# Substitutions in a minibinder against an enterobacterial metal-binding protein

Target, a metal-binding protein from Enterobacteriaceae, possibly a single domain of it: MKTGPLNESELEWLDDILTKYNTDHAILDVAELDGLLTAVLSSPQEIEPEQWLVAVWGGADYVPRWASEKEMTRFMNLAFSTYGRYRRASERIPGAV

Starting design, an 89-residue minibinder: MSEDIERIEEIVKELKAIRARRGYENGISGLRQNAILYAVYRYAQSAERGFASDRIVERLKRYAERLEDDPEVKSLAEELIELIEELLA

The two are predicted to dock like this:
Amino acid sequence: MKTGPLNESELEWLDDILTKYNTDHAILDVAELDGLLTAVLSSPQEIEPEQWLVAVWGGADYVPRWASEKEMTRFMNLAFSTYGRYRRASERIPGAV
Amino acid sequence: MSEDIERIEEIVKELKAIRARRGYENGISGLRQNAILYAVYRYAQSAERGFASDRIVERLKRYAERLEDDPEVKSLAEELIELIEELLA
């Protein structure tokens, strides 16, 4: 699992994935993903990954039919790496952003 | 030019104040609206720092379409679009 910040190539790949599976219900790009994860970690109610992952797509009915398991796994890996990094940061500087 | 950046800086501050005033809603139902507010805020910060682009303009226009029920944020997003277009001209 990736442990550091996403590099430019990884961010571009995430943008491409969000564009590839874009619907009127899904988040638009990595900036909205950033905002979603920030909102998740700032919420006084704990929000589990299965909840915010579904929210990325706008609901369970809109989760992509992934072209391959490798594509899904890479998306999950990058999304969870970002979430974990933000969670560690929020434990030290709560409410920032 | 400098005036456009100064206004973008003000928009950044206004968006930050809106986030603080609204806080974060409980549960998933407010999650998407907070995500959009934050995304607009981050694009405003990027423009303030000199990283404006046509790609940001396109994305802000799509966010504005999703903000029909939020005229306060929609208005700021639309103004931000105009300012960025002037910087890119």

The site was mostly helical. Its central stretch, target V30 to S42, mixed small and hydrophobic side chains with the acids E32 and D34. Loops around H25 and P44 flanked it, with further helices carrying D15 and W52. The starting design could not be placed confidently on the target. All structures and changes in binding described here were predicted, and none was measured. Each step was made on the best design so far, the baseline.

## Step 1: R55Y

Benchmarked against the starting design, R55Y ranked about equally for predicted binding. It traded a positive charge in binder helix 3 for an aromatic ring, but neither version settled into a reliable pose, so there were no contacts to interpret. R55 stayed.

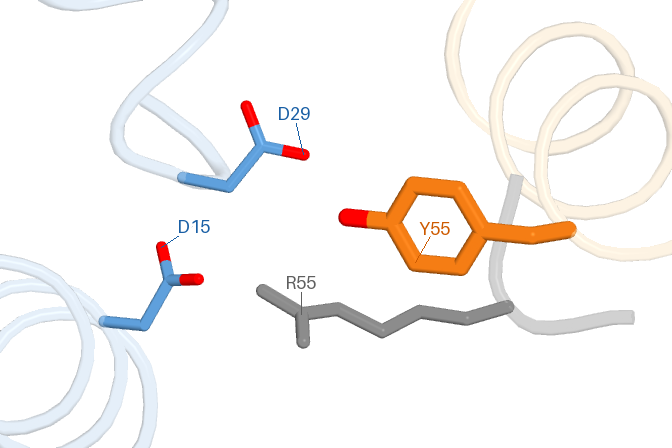
R55Y near target D15 and D29, with the old side chain in gray, the new one in orange and target residues in blue. In every panel, a dashed line is a polar contact in that particular model; the text follows the consensus of the predictions, so the two can differ.

## Step 2: I28H/R32W

I28H/R32W rendered the binder less potent in the prediction. Helix 2 gave up a branched hydrocarbon and a positive charge for aromatic rings. With the placement still uncertain, the loss could not be traced to a contact or to either substitution, and both were dropped.

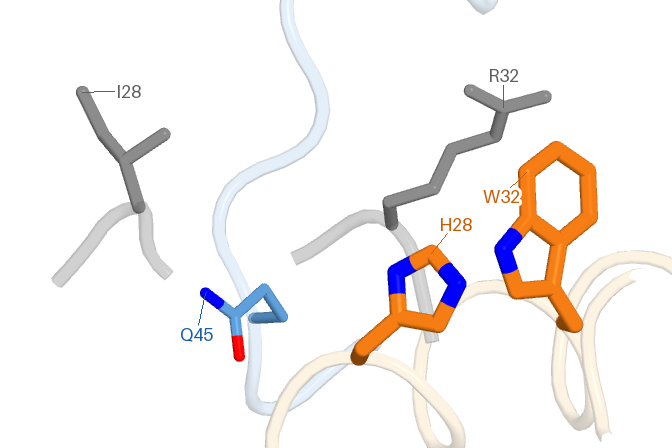
I28H/R32W near target Q45, with the old binder laid onto the new pose.

## Step 3: R32Y/R62S

With R32Y/R62S included, the binder was expected to underperform the baseline. Arginines went from helices 2 and 3, and again no dependable pose emerged. Shedding positive charge may have been unhelpful against an acidic target, but that was only an inference. The starting design remained the baseline.

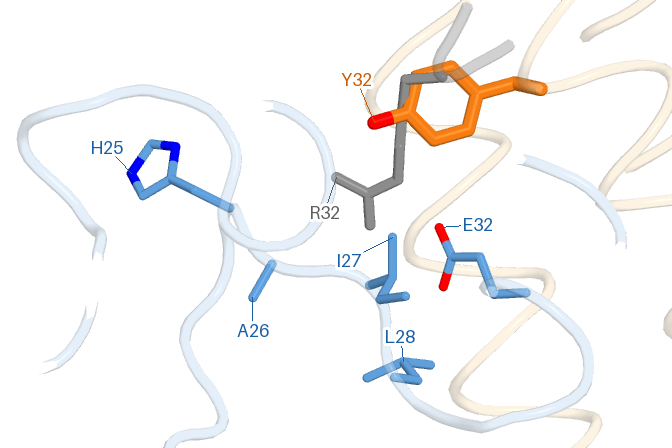
R32Y beside target H25, A26, I27, L28 and E32.

## Step 4: Y24K/N26S

Set against the baseline, Y24K/N26S ranked higher for predicted binding, and the binder now had a defined pose. Its K24, in helix 1, only grazed target P44, while S26 in the following loop made a backbone hydrogen bond to target S43. A smaller loop residue may have let the chains approach, although the substitutions were never separated. Both were carried forward.

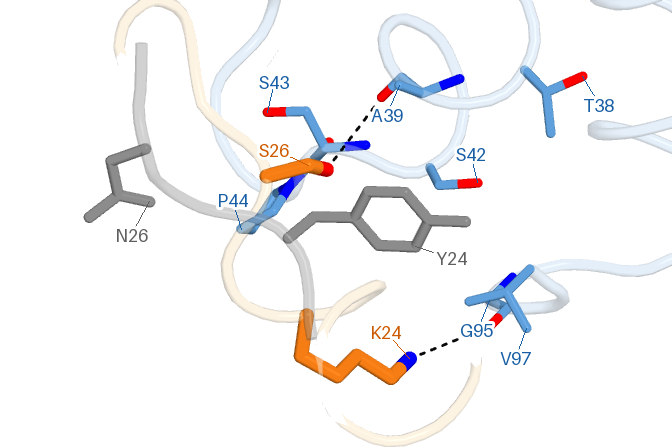
Y24K/N26S with target T38, A39, S42, S43, P44 and V97.

## Step 5: G23A

G23A made the binder more potent in the model and joined the baseline. The glycine, in helix 1, had brushed target S42, and the alanine did little more at P44. The new interactions lay elsewhere: binder R32 packed against target A55 and hydrogen-bonded to its backbone. Alanine favors a helix more than glycine does, so it may have helped by steadying the binder.

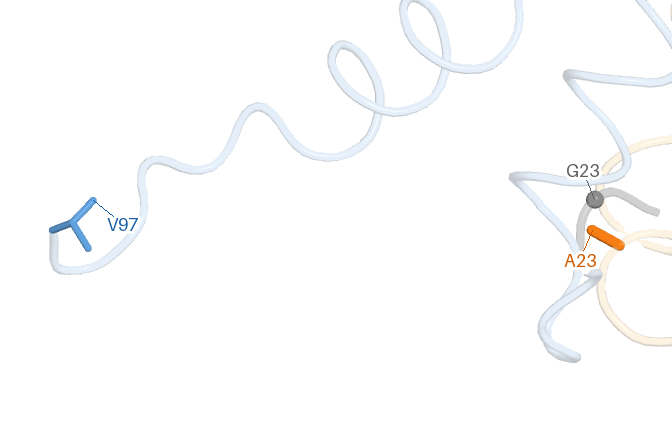
G23A near target V97.

## Step 6: Y63W

As long as it carried Y63W, the binder was predicted to fall short of the baseline. In helix 3, Y63 had lain against target L28 and E32 and hydrogen-bonded to D29. Tryptophan shifted to target A31 and E32, hydrogen-bonding to the latter, and binder R32 let go of target A55. The larger ring probably fitted this spot less well, and tyrosine was kept.

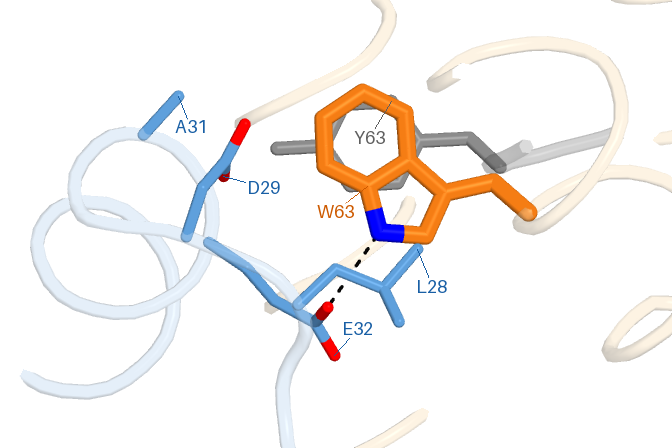
Y63W among target L28, D29, A31 and E32.

## Step 7: G27M

Compared with the baseline, G27M ranked lower for predicted binding. This loop glycine had sat lightly against target S43, Q45 and I47. Methionine packed against Q45, but binder L31 moved from target W52 to I47, and binder R32 lost target A55. A long side chain here seemed to displace the neighboring helix, so glycine stayed.

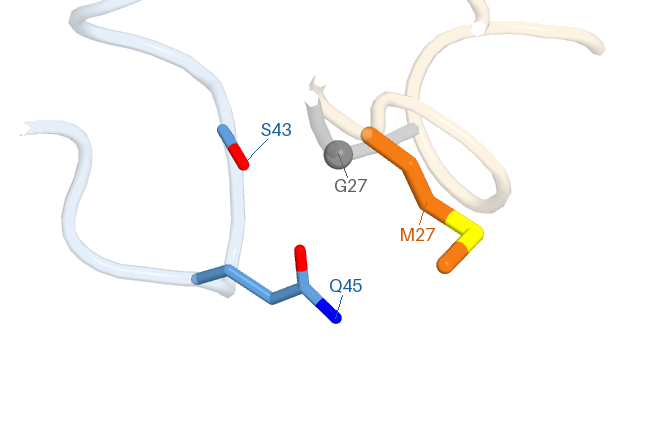
G27M beside target S43 and Q45.

## Step 8: Y38Q/R62L

Y38Q/R62L weakened predicted binding and was set aside. Y38, in helix 2, had covered target G35, T38 and A39, whereas glutamine no longer reached A39. In helix 3, R62 had rested on target L28, which leucine hardly reached. Binder R32 also stopped packing against target A55. Either substitution could have cost useful surface.

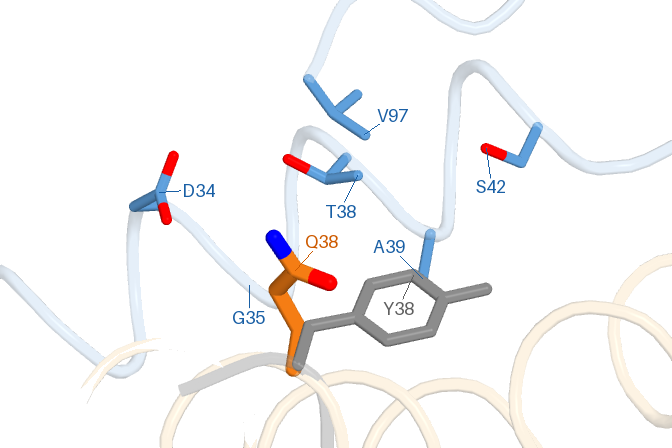
Y38Q with target D34, G35, T38, A39, S42 and V97.

## Step 9: R62K/Y63F

With R62K/Y63F, the binder was expected to track the baseline closely. Lysine still packed against target L28, and phenylalanine against L28 and E32, though without the hydrogen bond to D29. Preserving length at 62 and ring size at 63 apparently sufficed. Binder L31 lost target W52 and binder R32 lost target A55, so those losses alone could hardly explain the earlier setbacks. The baseline stood.

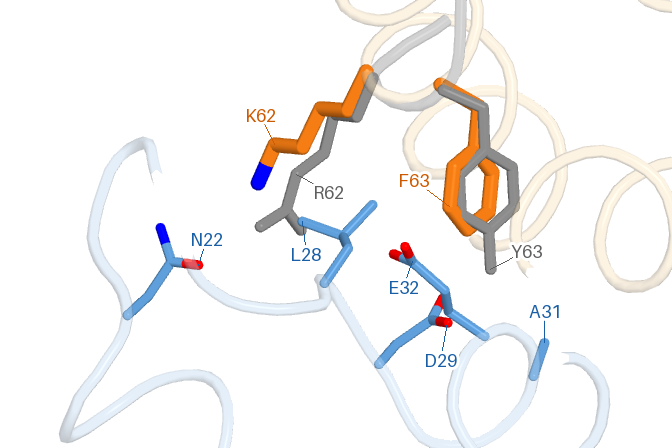
R62K/Y63F with target N22, L28, D29, A31 and E32.

## Step 10: I28K

Benchmarked against the baseline, I28K ranked far lower for predicted binding. Binder I28, early in helix 2, had packed against target I47 and Q51. Lysine merely skimmed Q45 and I47, and binder R32 again lost target A55. This patch appeared to need a compact hydrophobic partner, which a flexible, charged chain could not supply. Isoleucine was retained.

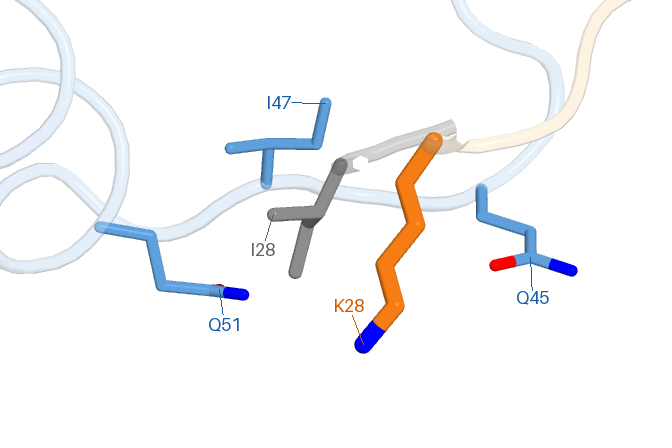
I28K near target Q45, I47 and Q51.

## Step 11: R32I/R66H

R32I/R66H rendered the binder far less potent in the prediction, and its pose became unreliable. Binder R32 had formed a salt bridge with target E32, hydrogen-bonded to the backbone of H25 and A55, and packed against I27 and A55. R66, in helix 3, had bonded to the target backbone at T23 and A26 and leaned on L28.

Isoleucine has no side-chain donor and histidine lacks arginine's reach. Every variant that replaced R32 had fared worse, but each carried another substitution, so its role remained an inference. Both arginines stayed.

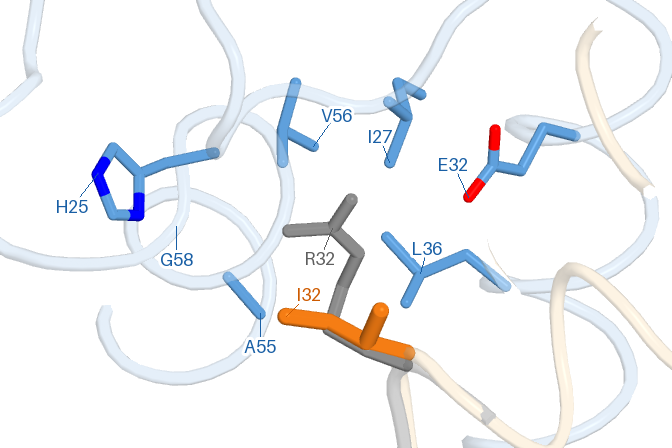
R32I laid onto the earlier design's pose, with target H25, I27, E32, L36 and A55.

## Step 12: L31W

Carrying L31W, the binder was expected to trail the baseline by a wide margin. L31, in helix 2, had occupied a hydrophobic pocket formed by target L36, A39, V40 and W52. With tryptophan, the binder could no longer be placed with confidence. The indole was most likely too large for the pocket, and it was rejected.

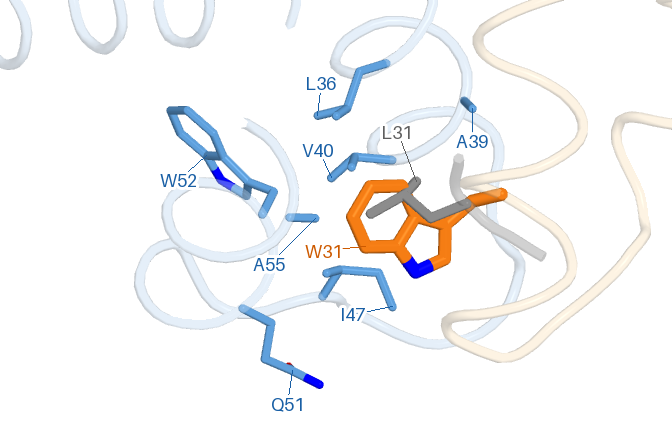
L31W among target L36, A39, V40, I47 and W52.

## Step 13: L31I/R66K

Relative to the baseline, L31I/R66K ranked higher for predicted binding. Isoleucine kept leucine's contacts with target L36, A39 and V40 and met I47 in place of W52. K66 retained only the hydrogen bond to the target A26 backbone, while binder R62 gained one to target N22. An aliphatic group of unchanged size plausibly suited the pocket, but neither substitution could be credited alone. Both entered the baseline.

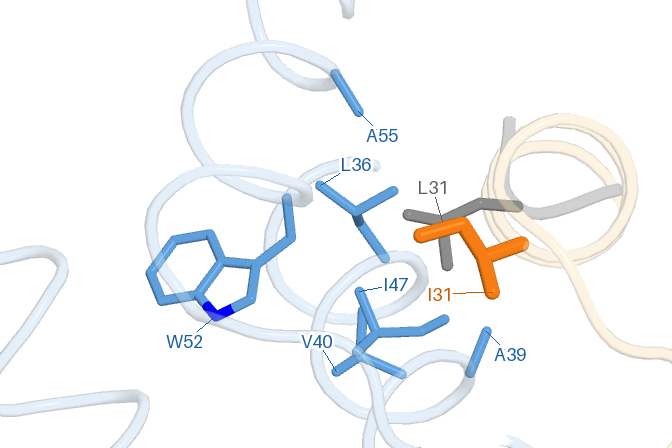
L31I among target L36, A39, V40, I47 and W52.

## Step 14: A39M/R55K

A39M/R55K sharply reduced predicted binding and left no trustworthy pose. Binder A39, in helix 2, had fitted against target A31 and E32, and R55 had formed salt bridges with target E12 and D15. Since lysine preserved the charge, crowding by methionine was the likelier cause, though it was not tested alone. The pair was discarded.

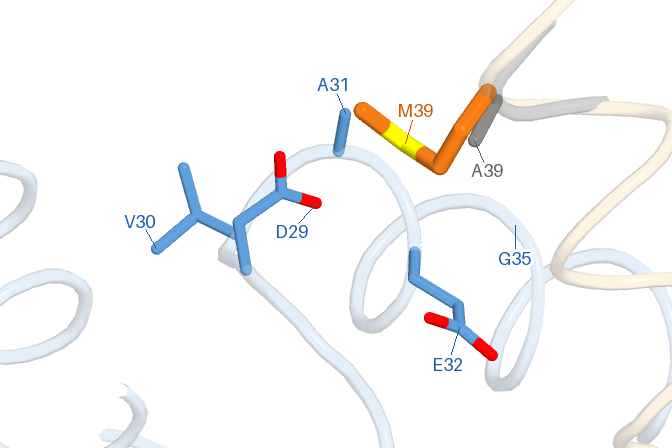
A39M laid onto the earlier design's pose, with target D29, V30, A31, E32 and G35.

## Step 15: R19F

With R19F included, the binder was predicted to outbind the baseline by a wide margin. R19, in helix 1, had made no persistent contact, whereas phenylalanine packed against target T38 and A39. Binder Y38 shifted from target A39 toward D34, binder I28 gained packing against target I47, and binder S26 regained its backbone bond to target S43. The ring probably buried a shallow, largely nonpolar patch that arginine had left unused. This variant became the baseline.

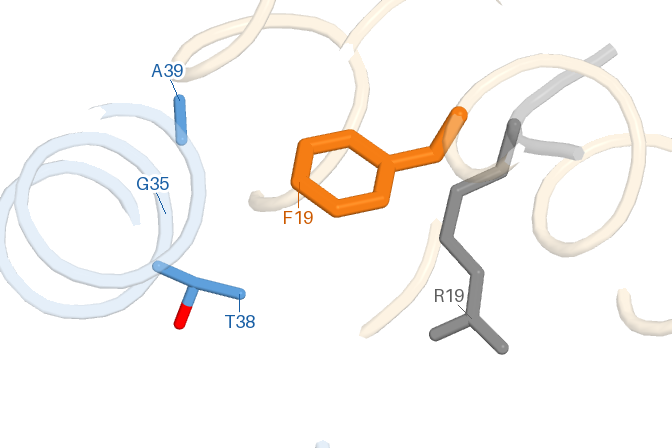
R19F beside target G35, T38 and A39.

## Step 16: R55H

Benchmarked against the new baseline, R55H ranked about equally for predicted binding. R55 had paired with target D15, but histidine held no lasting contact, and binder R59 lost its salt bridge to D15 as well. These charge pairs evidently added little, perhaps because water competed for them. R55 was left in place.

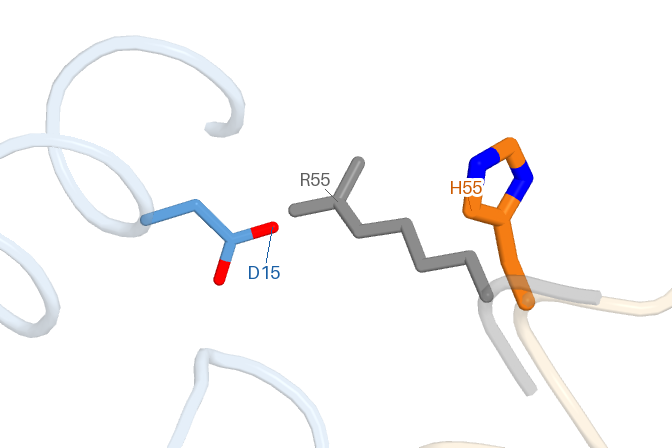
R55H near target D15.

## Step 17: F19E

F19E made the binder far less potent in the model. The packing against target T38 and A39 was gone, along with any confident pose. Arginine here had at least allowed one, so losing the ring was probably not the whole story: a carboxylate may also have been unwelcome by a nonpolar patch on an acidic target. F19 stayed.

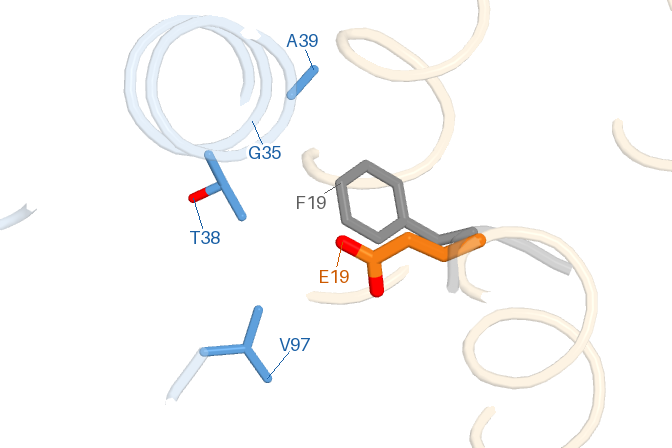
F19E laid onto the earlier design's pose, with target G35, T38, A39 and V97.

## Step 18: R59H/D69G

As long as it included R59H/D69G, the binder was expected to stay level with the baseline. R59, in helix 3, had formed salt bridges with target D15 and D29 and packed against D29. Histidine instead packed against target L28 and D29 and hydrogen-bonded to D29, which may have compensated. Binder position 69, in a loop, made no steady contact either way. Neither substitution was adopted.

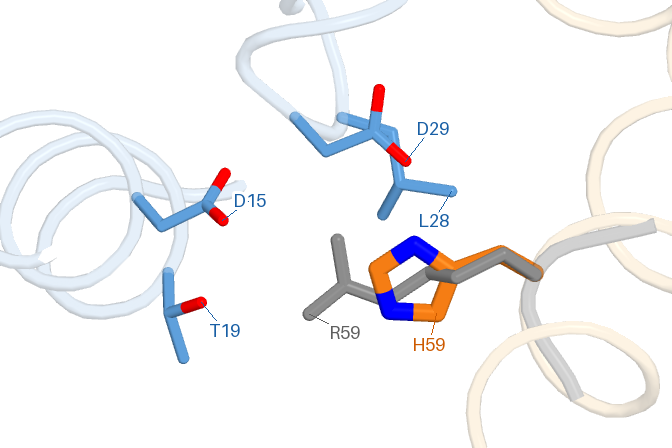
R59H with target D15, T19, L28 and D29.

## The final design and what the target wants

The best design was the one from step 15, carrying R19F/G23A/Y24K/N26S/L31I/R66K. It ranked far above the start for predicted binding and had a confidently modelled interface.

Final design: MSEDIERIEEIVKELKAIFARRAKESGISGIRQNAILYAVYRYAQSAERGFASDRIVERLKRYAEKLEDDPEVKSLAEELIELIEELLA

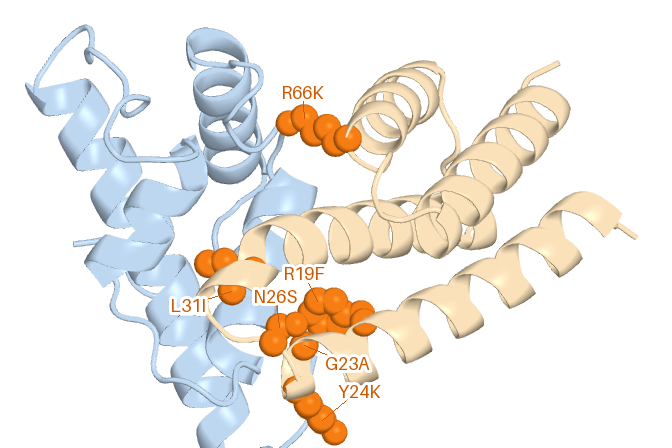
The whole final complex, with the target pale blue, the binder pale orange and the side chains that differ from the start as orange spheres.

The predictions favored a hydrophobic center built on binder helix 2 and extended by helix 1. That meant an aromatic ring at 19 over target T38 and A39, a branched hydrophobe at 28 against target I47 and Q51, and a medium aliphatic residue at 31, where isoleucine finally met target L36, A39, V40 and W52. Binder A35, Y38 and A39 lay along the target's central helix, and small residues appeared to suit binder positions 23, 26, 27 and 39.

Around this center, the models favored long basic side chains and aromatic rings. Binder R32 linked target E32 with the backbone of H25 and A55, and K66 reached the target A26 backbone. Binder R42 paired with target D34 and binder Y43 bonded to target D29, though neither was varied. Arginine or lysine at 62 and tyrosine or phenylalanine at 63 covered target L28, while the salt bridges to target D15 seemed dispensable.

The predictions argued against tryptophan at binder positions 31 and 63, methionine at 27, lysine at 28 and glutamate at 19. Less certainly, because these changes came in pairs, they also argued against enlarging binder A39 or giving up R32.